A tryptophan sits between an aspartate and a glutamate on the helical side of this binding site, which also takes in strands and loops bearing basic and aliphatic side chains. The target is a tRNA-binding domain-containing protein from Debaryomycetaceae, possibly a single domain of it, and the binder is a 123-residue nanobody. None of these nanobodies has been made or assayed, so structures and outcomes alike are computed.

The target's sequence is: MLRTFTRGVKTYAPSYLKLQVGQIQLCKRHDDSDKLYVSQVEIGNDTTIQVCSGLVPYIPIDQMQNRKVVVVTNMRTRKLRGEKSMGMILAAEKEMNEQLNVEPVIPPTTSIIGERLHFGIADNFEPPKLKDKVWEYIQPRLKTTADKKVVFVDEEDNELVLRGSDSSDAAHVQSLDGAKIL

The starting nanobody's sequence is: EVQLVESGGGLVQPGGSLRLSCAASGFIISLYGMSWVRQAPGKGLEWIGRIINDGSTDYNPSLESLVTISRDNSKNTLYLQMNSLRAEDTATYYCARAFILGFGLVSDDPDYWGQGTTVTVSS

Modelled complex:
């Protein structure tokens, strides 16, 4: 038997997910939703994008202002309750005691606004707009480790750590180890 | 290639029940927001309800007592159960897919629609 059937499921490099360090310049609650923040996020090179995020139930607004975040910047623009979202803020999520806990990913401490982050070894790949099937492959492989680092788990079960240019510093979370990343 | 194919429409008596199906291909149904929408003749689109990745549902309040949305992930199929049908329920019924941006947030605009299936409730 040929191995073509086992190759029917496509795989994708994690560098197809374009991740940049961003800083929230202005955050407000959405006028028509009790779950949405609408944030203006600086992503470097004098570029600010609007990002909608479902973080109202989990993060007080005073902790959102000026916060450094990790942003997916190759998203197709979508609307959420009438507001455009041009990216996605990465967050860890874990159910504990039948209660959902969510916290945003913290960029590497030494990283700068607009810096591209990579899983494992950095490359110069500039990915296209993120296709739905690529996200379907990558997202389930994103998690936090016991030491609270953000990783992509490849086909060989290697944990590729999310880092910037400083290999001694990693993207992380404050408390939610063993969590899904969304 | 993403496809959505509705079936199960037809003629039904007032007071009757009907179950519509939406067979999905080219994607995994449980990873998206899946909705039912209807359009009565000469009217605009009316949102019926939605099921999202964790299985939770959300309904148009005016229809909530009359409809149930479910899915069968093993068959990659979405369902709409309708009960106590009336003449005003005569419409073309569509299923639609929308991207989930995380934490149960579903994009406003569906990116794929089915062709629709017509339900006629006899007067």
């Amino acid at each position: 038997m040929l191995r073509t059937f086992t190759r029917g499921v496509k795989t994708y490099a994690p560098s197809y997910l374009k991740l940049q360090v961003g800083q929230i310049q202005l955050c407000k609650r959405h006028d028509d939703s009790d779950k949405l923040y609408v944030s203006q996020v600086e992503i470097g090179n004098d570029t600010t994008i609007q990002v909608c995020s479902g973080l109202v139930p989990y993060i007080p607004i005073d902790q959102m202002q000026n916060r450094k975040v990790v942003v997916v910047t190759n998203m197709r623009t979508r609307k959420l309750r009438g507001e455009k979202s041009m990216g996605m803020i990465l967050a860890a999520e874990k159910e504990m005691n039948e209660q959902l806990n969510v916290e945003p990913v913290i960029p590497p401490t030494t990283s700068i606004i607009g810096e591209r982050l990579h899983f494992g070894i950095a490359d110069n790949f500039e990915p296209p707009k993120l296709k739905d099937k690529v996200w379907e492959y990558i997202q389930p492989r994103l998690k936090t480790t016991a030491d609270k680092k953000v990783v992509f788990v490849d086909e060989e079960d290697n944990e590729l750590v999310l880092r910037g240019s400083d290999s001694s510093d990693a993207a992380h979370v404050q408390s939610l180890d063993g969590a899904k990343i969304l | 290639e993403v496809q959505l194919v509705e079936s199960g429409g037809g003629l039904v008596q007032p007071g009757g029940s009907l179950r519509l199906s939406c067979a999905a291909s080219g994607f995994i149904i449980s990873l998206y927001g899946m909705s039912w929408v209807r359009q009565a003749p000469g009217k605009g689109l009316e949102w019926i309800g939605r099921i999202i990745n964790d299985g939770s549902t959300d309904y148009n309040p005016s229809l909530e007592s009359l409809v149930t949305i479910s899915r069968d992930n093993s068959k990659n199929t979405l369902y709409l159960q309708m009960n106590s049908l009336r003449a005003e329920d005569t419409a073309t019924y569509y299923c639609a897919r929308a991207f989930i941006l995380g934490f149960g947030l579903v994009s406003d605009d569906p990116d794929y629609w089915g062709q629709g299936t017509t339900v006629t409730v006899s007067s």

Numbering runs sequentially along each chain, without an antibody scheme. Each trial edits the running best, initially the starting nanobody, and is compared with it.

What happens when F99D puts an acid in place of an aromatic ring in the binder's CDR3? Predicted binding is far weaker. Phe99 lies against the target's Met75, Arg78, Asp132 and Trp135, and with aspartate there the complex has no reliable modelled arrangement. A short, charged side chain probably cannot replace the ring's broad nonpolar face.

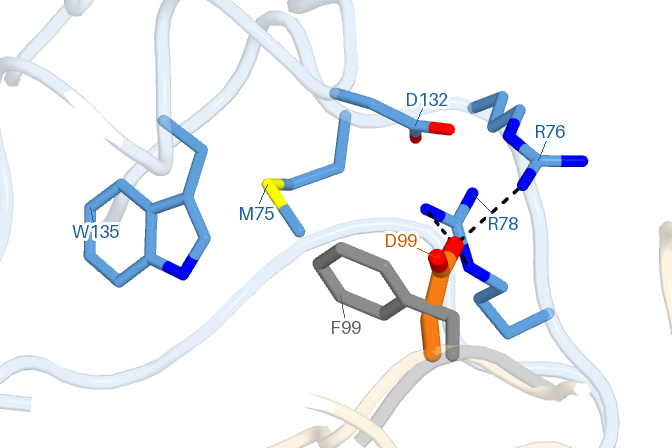
The F99D edit is shown with the old side chain in gray, the new one in orange, and the target's Met75, Arg76, Arg78, Asp132 and Trp135 in blue. In every panel, a dashed line is a polar contact in that particular model; the description keeps to bonds found in a majority of the models.

How does the nanobody fare when S107A removes a hydroxyl from CDR3? It outperforms the start in silico and becomes the running best. Serine and alanine both rest against the target's Arg78, so the contacts do not explain the gain. One possibility is that a methyl group better suits the aliphatic stem of that arginine.

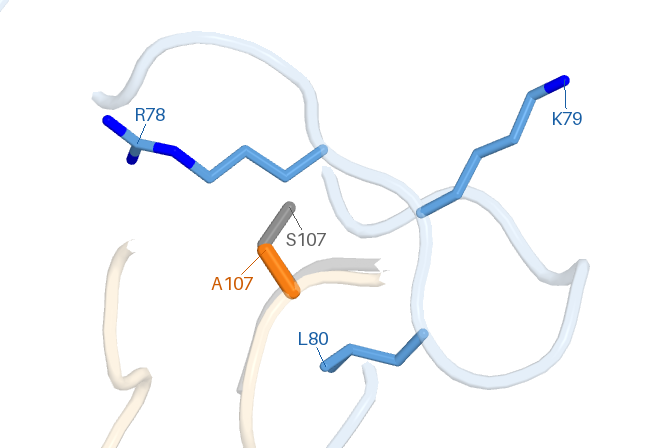
The S107A edit appears beside the target's Arg78, Lys79 and Leu80.

What does the longer acid of F99E do? Predicted affinity decreases sharply. The ring that met the target's Met75, Arg78, Asp132 and Trp135 is gone, and again the binder cannot be placed with confidence. An extra methylene apparently does little to make up for it.

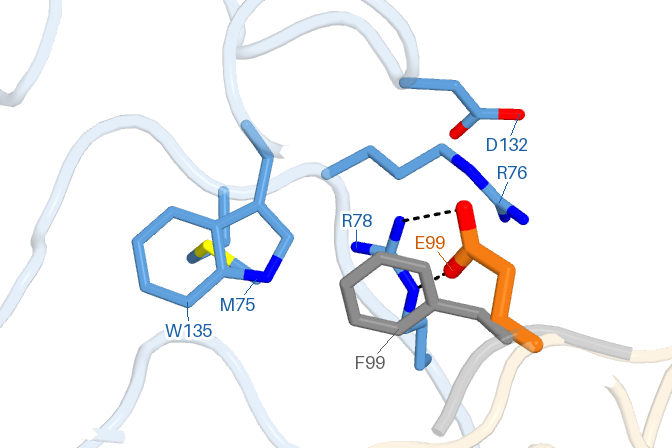
The F99E edit is drawn among the target's Met75, Arg76, Arg78, Asp132 and Trp135.

Does it matter when L31I moves the branch point of a CDR1 side chain? Predicted binding is about the same, and the edit is not kept. Leucine and isoleucine each touch the target's Glu136, and with equal size and similar chemistry they seem interchangeable here.

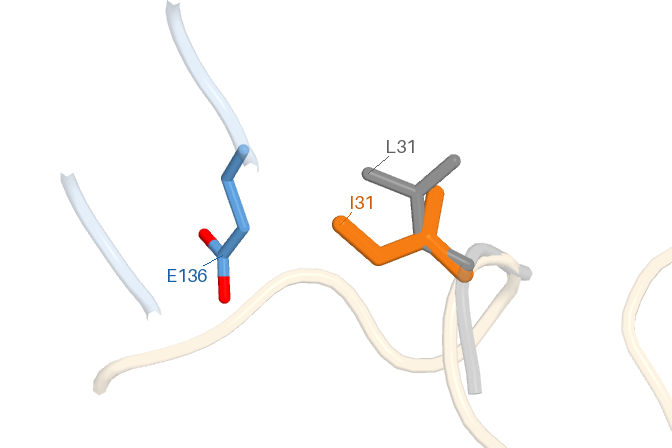
The L31I edit is shown next to the target's Glu136.

What follows when L105N makes a nonpolar CDR3 position polar? Predicted affinity is essentially unchanged, so leucine stays. Leu105 contacts the target's Leu36, Ser53 and Gly54, whereas asparagine contacts Leu36 and Leu80, and the binder's Leu101 picks up the target's Arg78. The new contacts may offset the lost ones.

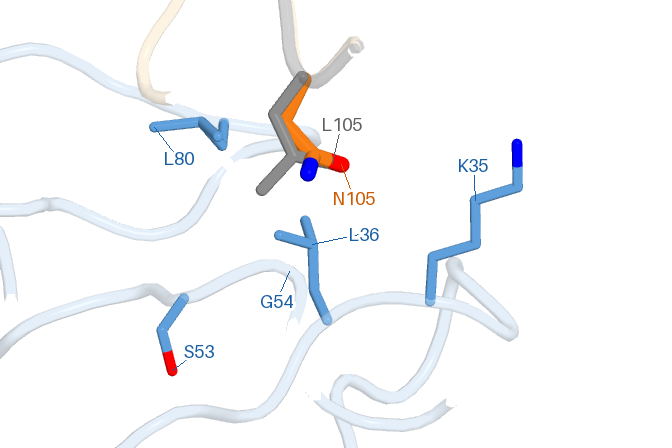
The L105N edit is seen with the target's Lys35, Leu36, Ser53, Gly54 and Leu80.

How does F99D behave now that the binder carries Ala107? It underperforms in silico by a wide margin. This time the model places Asp99 in salt bridges with the target's Arg76 and Arg78, and the binder's Leu101 gains contact with Arg78. But the aspartate also sits near the like charge of the target's Asp132 and gives up the packing against Met75 and Trp135. The salt bridges seem too little to pay for that repulsion and the missing ring.

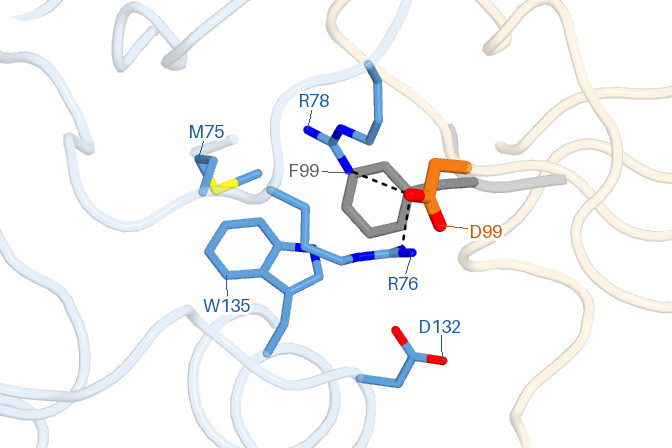
The F99D edit is pictured with the target's Met75, Arg76, Arg78, Asp132 and Trp135.

What comes of Y32K+F103W, a positive charge in CDR1 together with a larger ring in CDR3? Predicted binding is much weaker. The binder's Tyr32 touches and hydrogen-bonds to the target's Glu136, while lysine forms salt bridges with Asp132 and Glu136. At binder position 103, tryptophan keeps the target's Leu55, Ala91 and Val102 and adds Gly54, but loses Glu93 and Leu182. The indole may be too bulky, or the lysine costly to desolvate, and the pair does not let us tell which edit is responsible.

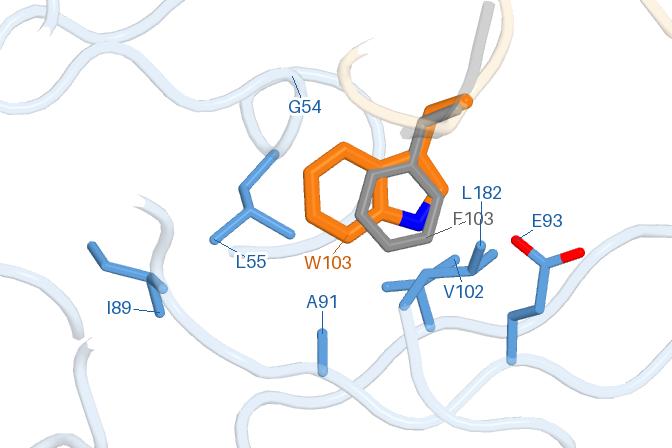
The F103W edit is shown among the target's Gly54, Leu55, Ala91, Glu93, Val102 and Leu182.

What does an aromatic ring do in CDR1, through L31F? Predicted affinity increases, and this variant is the new running best. Where leucine meets only the target's Glu136, phenylalanine also reaches Pro140. Aromatic rings often sit well against proline, and that longer reach, which isoleucine lacks, is a likely source of the gain.

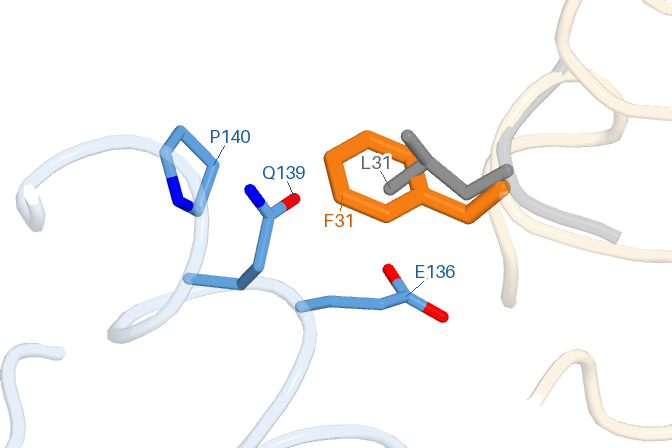
The L31F edit appears alongside the target's Glu136, Gln139 and Pro140.

Is there any effect when D109E lengthens an acid in CDR3? The variant is about level with the running best in silico and is set aside. Neither acid holds a lasting contact with the target, which fits the result. The binder's Leu101 gains contact with the target's Met88, to no evident benefit.

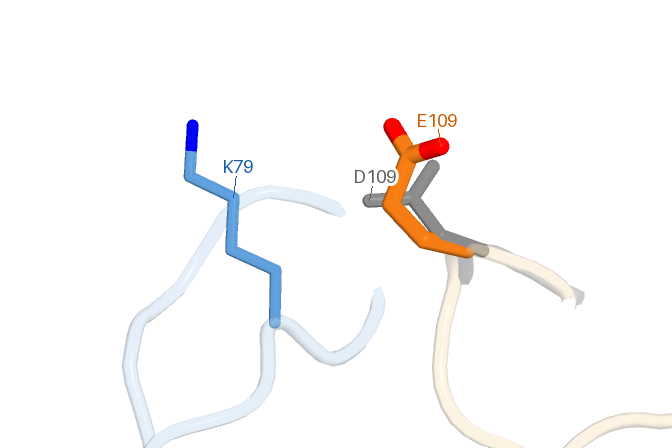
The D109E edit is drawn with the target's Lys79.

How does the complex respond to F27R+D108Y, with an edit each in CDR1 and CDR3? Predicted affinity decreases steeply. The binder's Phe27 only grazes the target's Glu136, and arginine hydrogen-bonds to that residue's backbone. The binder's Asp108 pairs backbone to backbone with the target's Lys79, lies along Lys79, Leu80 and Arg81, and hydrogen-bonds to the backbone of Arg81 and Gly82. Tyrosine merely leans on Arg78 and Leu80.

The nanobody also shifts. Its Asp109 takes over the backbone bond to Lys79, but its Arg97 approaches the target's like-charged Arg76 and Arg78, and its Phe99 and Leu105 lose some packing. Loss of the aspartate's hydrogen bonds is a plausible cause, though this trial alone cannot separate the edits.

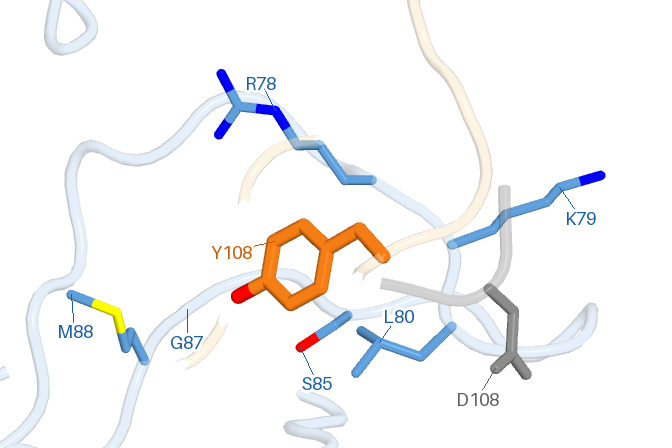
The D108Y edit is shown, with the old binder laid onto the new pose, near the target's Arg78, Lys79, Leu80, Ser85, Gly87 and Met88.

What about V106S, which makes a CDR3 side chain smaller and polar? Predicted binding is weaker. Valine and serine both just brush the target's Leu80, so the contacts offer no explanation. The branched valine may help CDR3 hold its shape.

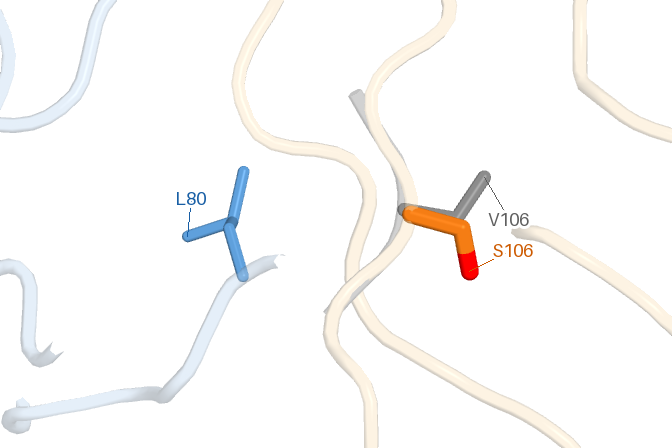
The V106S edit is seen beside the target's Leu80.

What happens when R97H+D111R rearranges the charges at the base of CDR3? The variant greatly underperforms in silico. In the running best, Arg97 forms a salt bridge with the target's Asp132, and the binder's Asp111 lies close to that same acid. After the edits, no trustworthy placement of the binder emerges. Arginine at 111 might in principle relieve a repulsion, but histidine is shorter than Arg97 and mostly neutral, so the salt bridge is probably lost. Either edit could also disturb the loop.

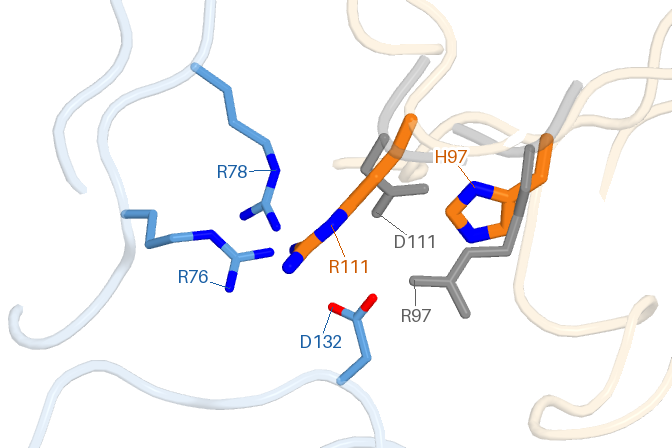
The R97H+D111R edits are pictured with the target's Arg76, Arg78 and Asp132.

How do the CDR1 edits I28L+F31Y fare? Predicted affinity decreases. Binder position 28 skims the target's Glu136 with either side chain. Phe31, however, rests on the target's Glu136 and Pro140, while tyrosine keeps only a faint contact with Pro140. The added hydroxyl may unseat the ring, although a contribution from I28L cannot be excluded.

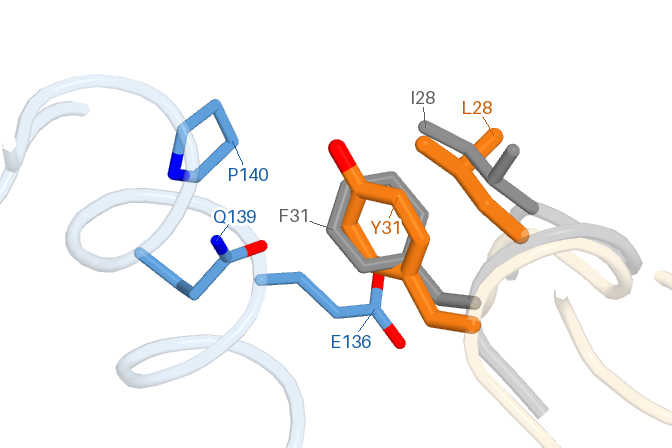
The I28L+F31Y edits appear with the target's Glu136, Gln139 and Pro140.

What results from A98S+F103L, which adds a hydroxyl and removes a ring in CDR3? Predicted binding is stronger, and both edits join the running best. Binder position 98 makes no persistent contact with the target before or after. At 103, leucine retains the target's Val102 and Leu182, gives up Ala91 and Glu93, and gains Gly54. Elsewhere, the binder's Ile28 now touches the target's Glu136 and forms a backbone hydrogen bond to it, while the binder's Tyr32 stops packing there. The binder's Leu101 also reaches the target's Met88. A smaller side chain at 103 may let the loops settle differently, but neither edit can be credited alone.

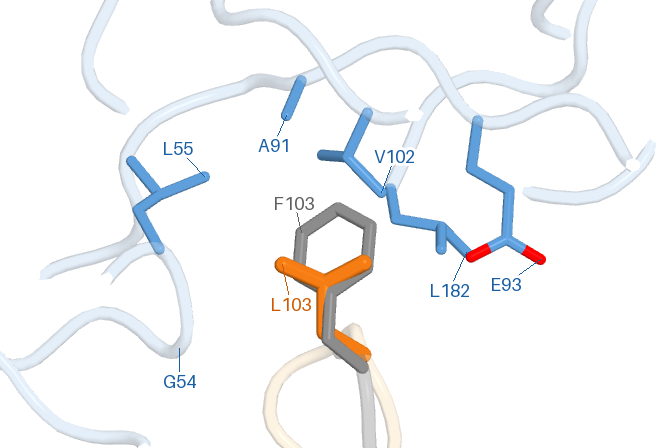
The F103L edit is drawn among the target's Gly54, Leu55, Ala91, Glu93, Val102 and Leu182.

What does D108Y do by itself? Predicted binding is far weaker. Tyrosine lies against the target's Arg78, Lys79 and Leu80, but the aspartate's hydrogen bonds to the backbone of Lys79, Arg81 and Gly82 disappear. The nanobody shifts again, bringing its Arg97 near the target's Arg76 and Arg78. Its Tyr32 regains packing with the target's Glu136, while its Phe99, Leu101 and Leu103 lose the target's Asp132, Arg78 and Gly54, respectively. This edit is thus enough for a large loss, which suggests that Asp108 holds CDR3 in register.

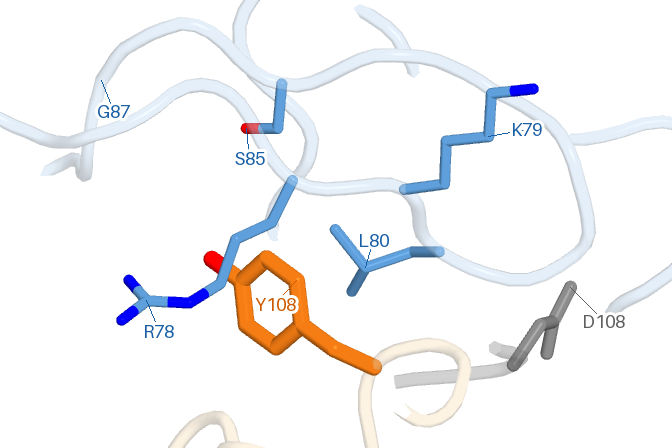
The D108Y edit is shown, with the old binder overlaid on the new pose, beside the target's Arg78, Lys79, Leu80, Ser85 and Gly87.

The best design overall carries L31F+A98S+F103L+S107A. It far outperforms the start in silico, and its interface is modelled with confidence.

Its sequence is: EVQLVESGGGLVQPGGSLRLSCAASGFIISFYGMSWVRQAPGKGLEWIGRIINDGSTDYNPSLESLVTISRDNSKNTLYLQMNSLRAEDTATYYCARSFILGLGLVADDPDYWGQGTTVTVSS

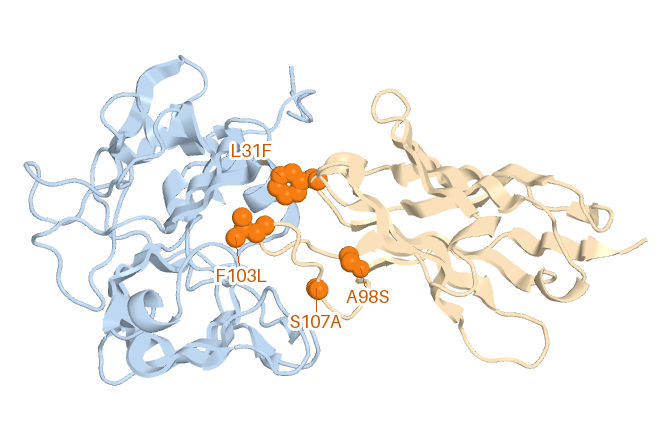
The whole final complex is shown with the target in pale blue, the binder in pale orange, and the side chains that differ from the start as orange spheres.

So what does this target want from a binder? The predictions most clearly favor keeping Phe99 and Asp108 in CDR3. The first supplies an aromatic face for the target's Met75, Arg78 and Trp135, and the second a small acid that hydrogen-bonds to the target's backbone at Arg81 and Gly82. They also favor alanine over serine at binder position 107, valine over serine at 106, and phenylalanine at 31, which in the best design lies along the target's Trp135, Glu136, Gln139 and Pro140.

On the less direct evidence of paired edits, they favor a medium-sized nonpolar side chain at binder position 103, Arg97 opposite the target's Asp132, and Tyr32 hydrogen-bonded to the target's Glu136. Binder positions 105 and 109 tolerate the substitutions tried. What the predictions argue against most firmly is an acid at 99, even with target arginines nearby, and a bulky ring in place of the aspartate at 108.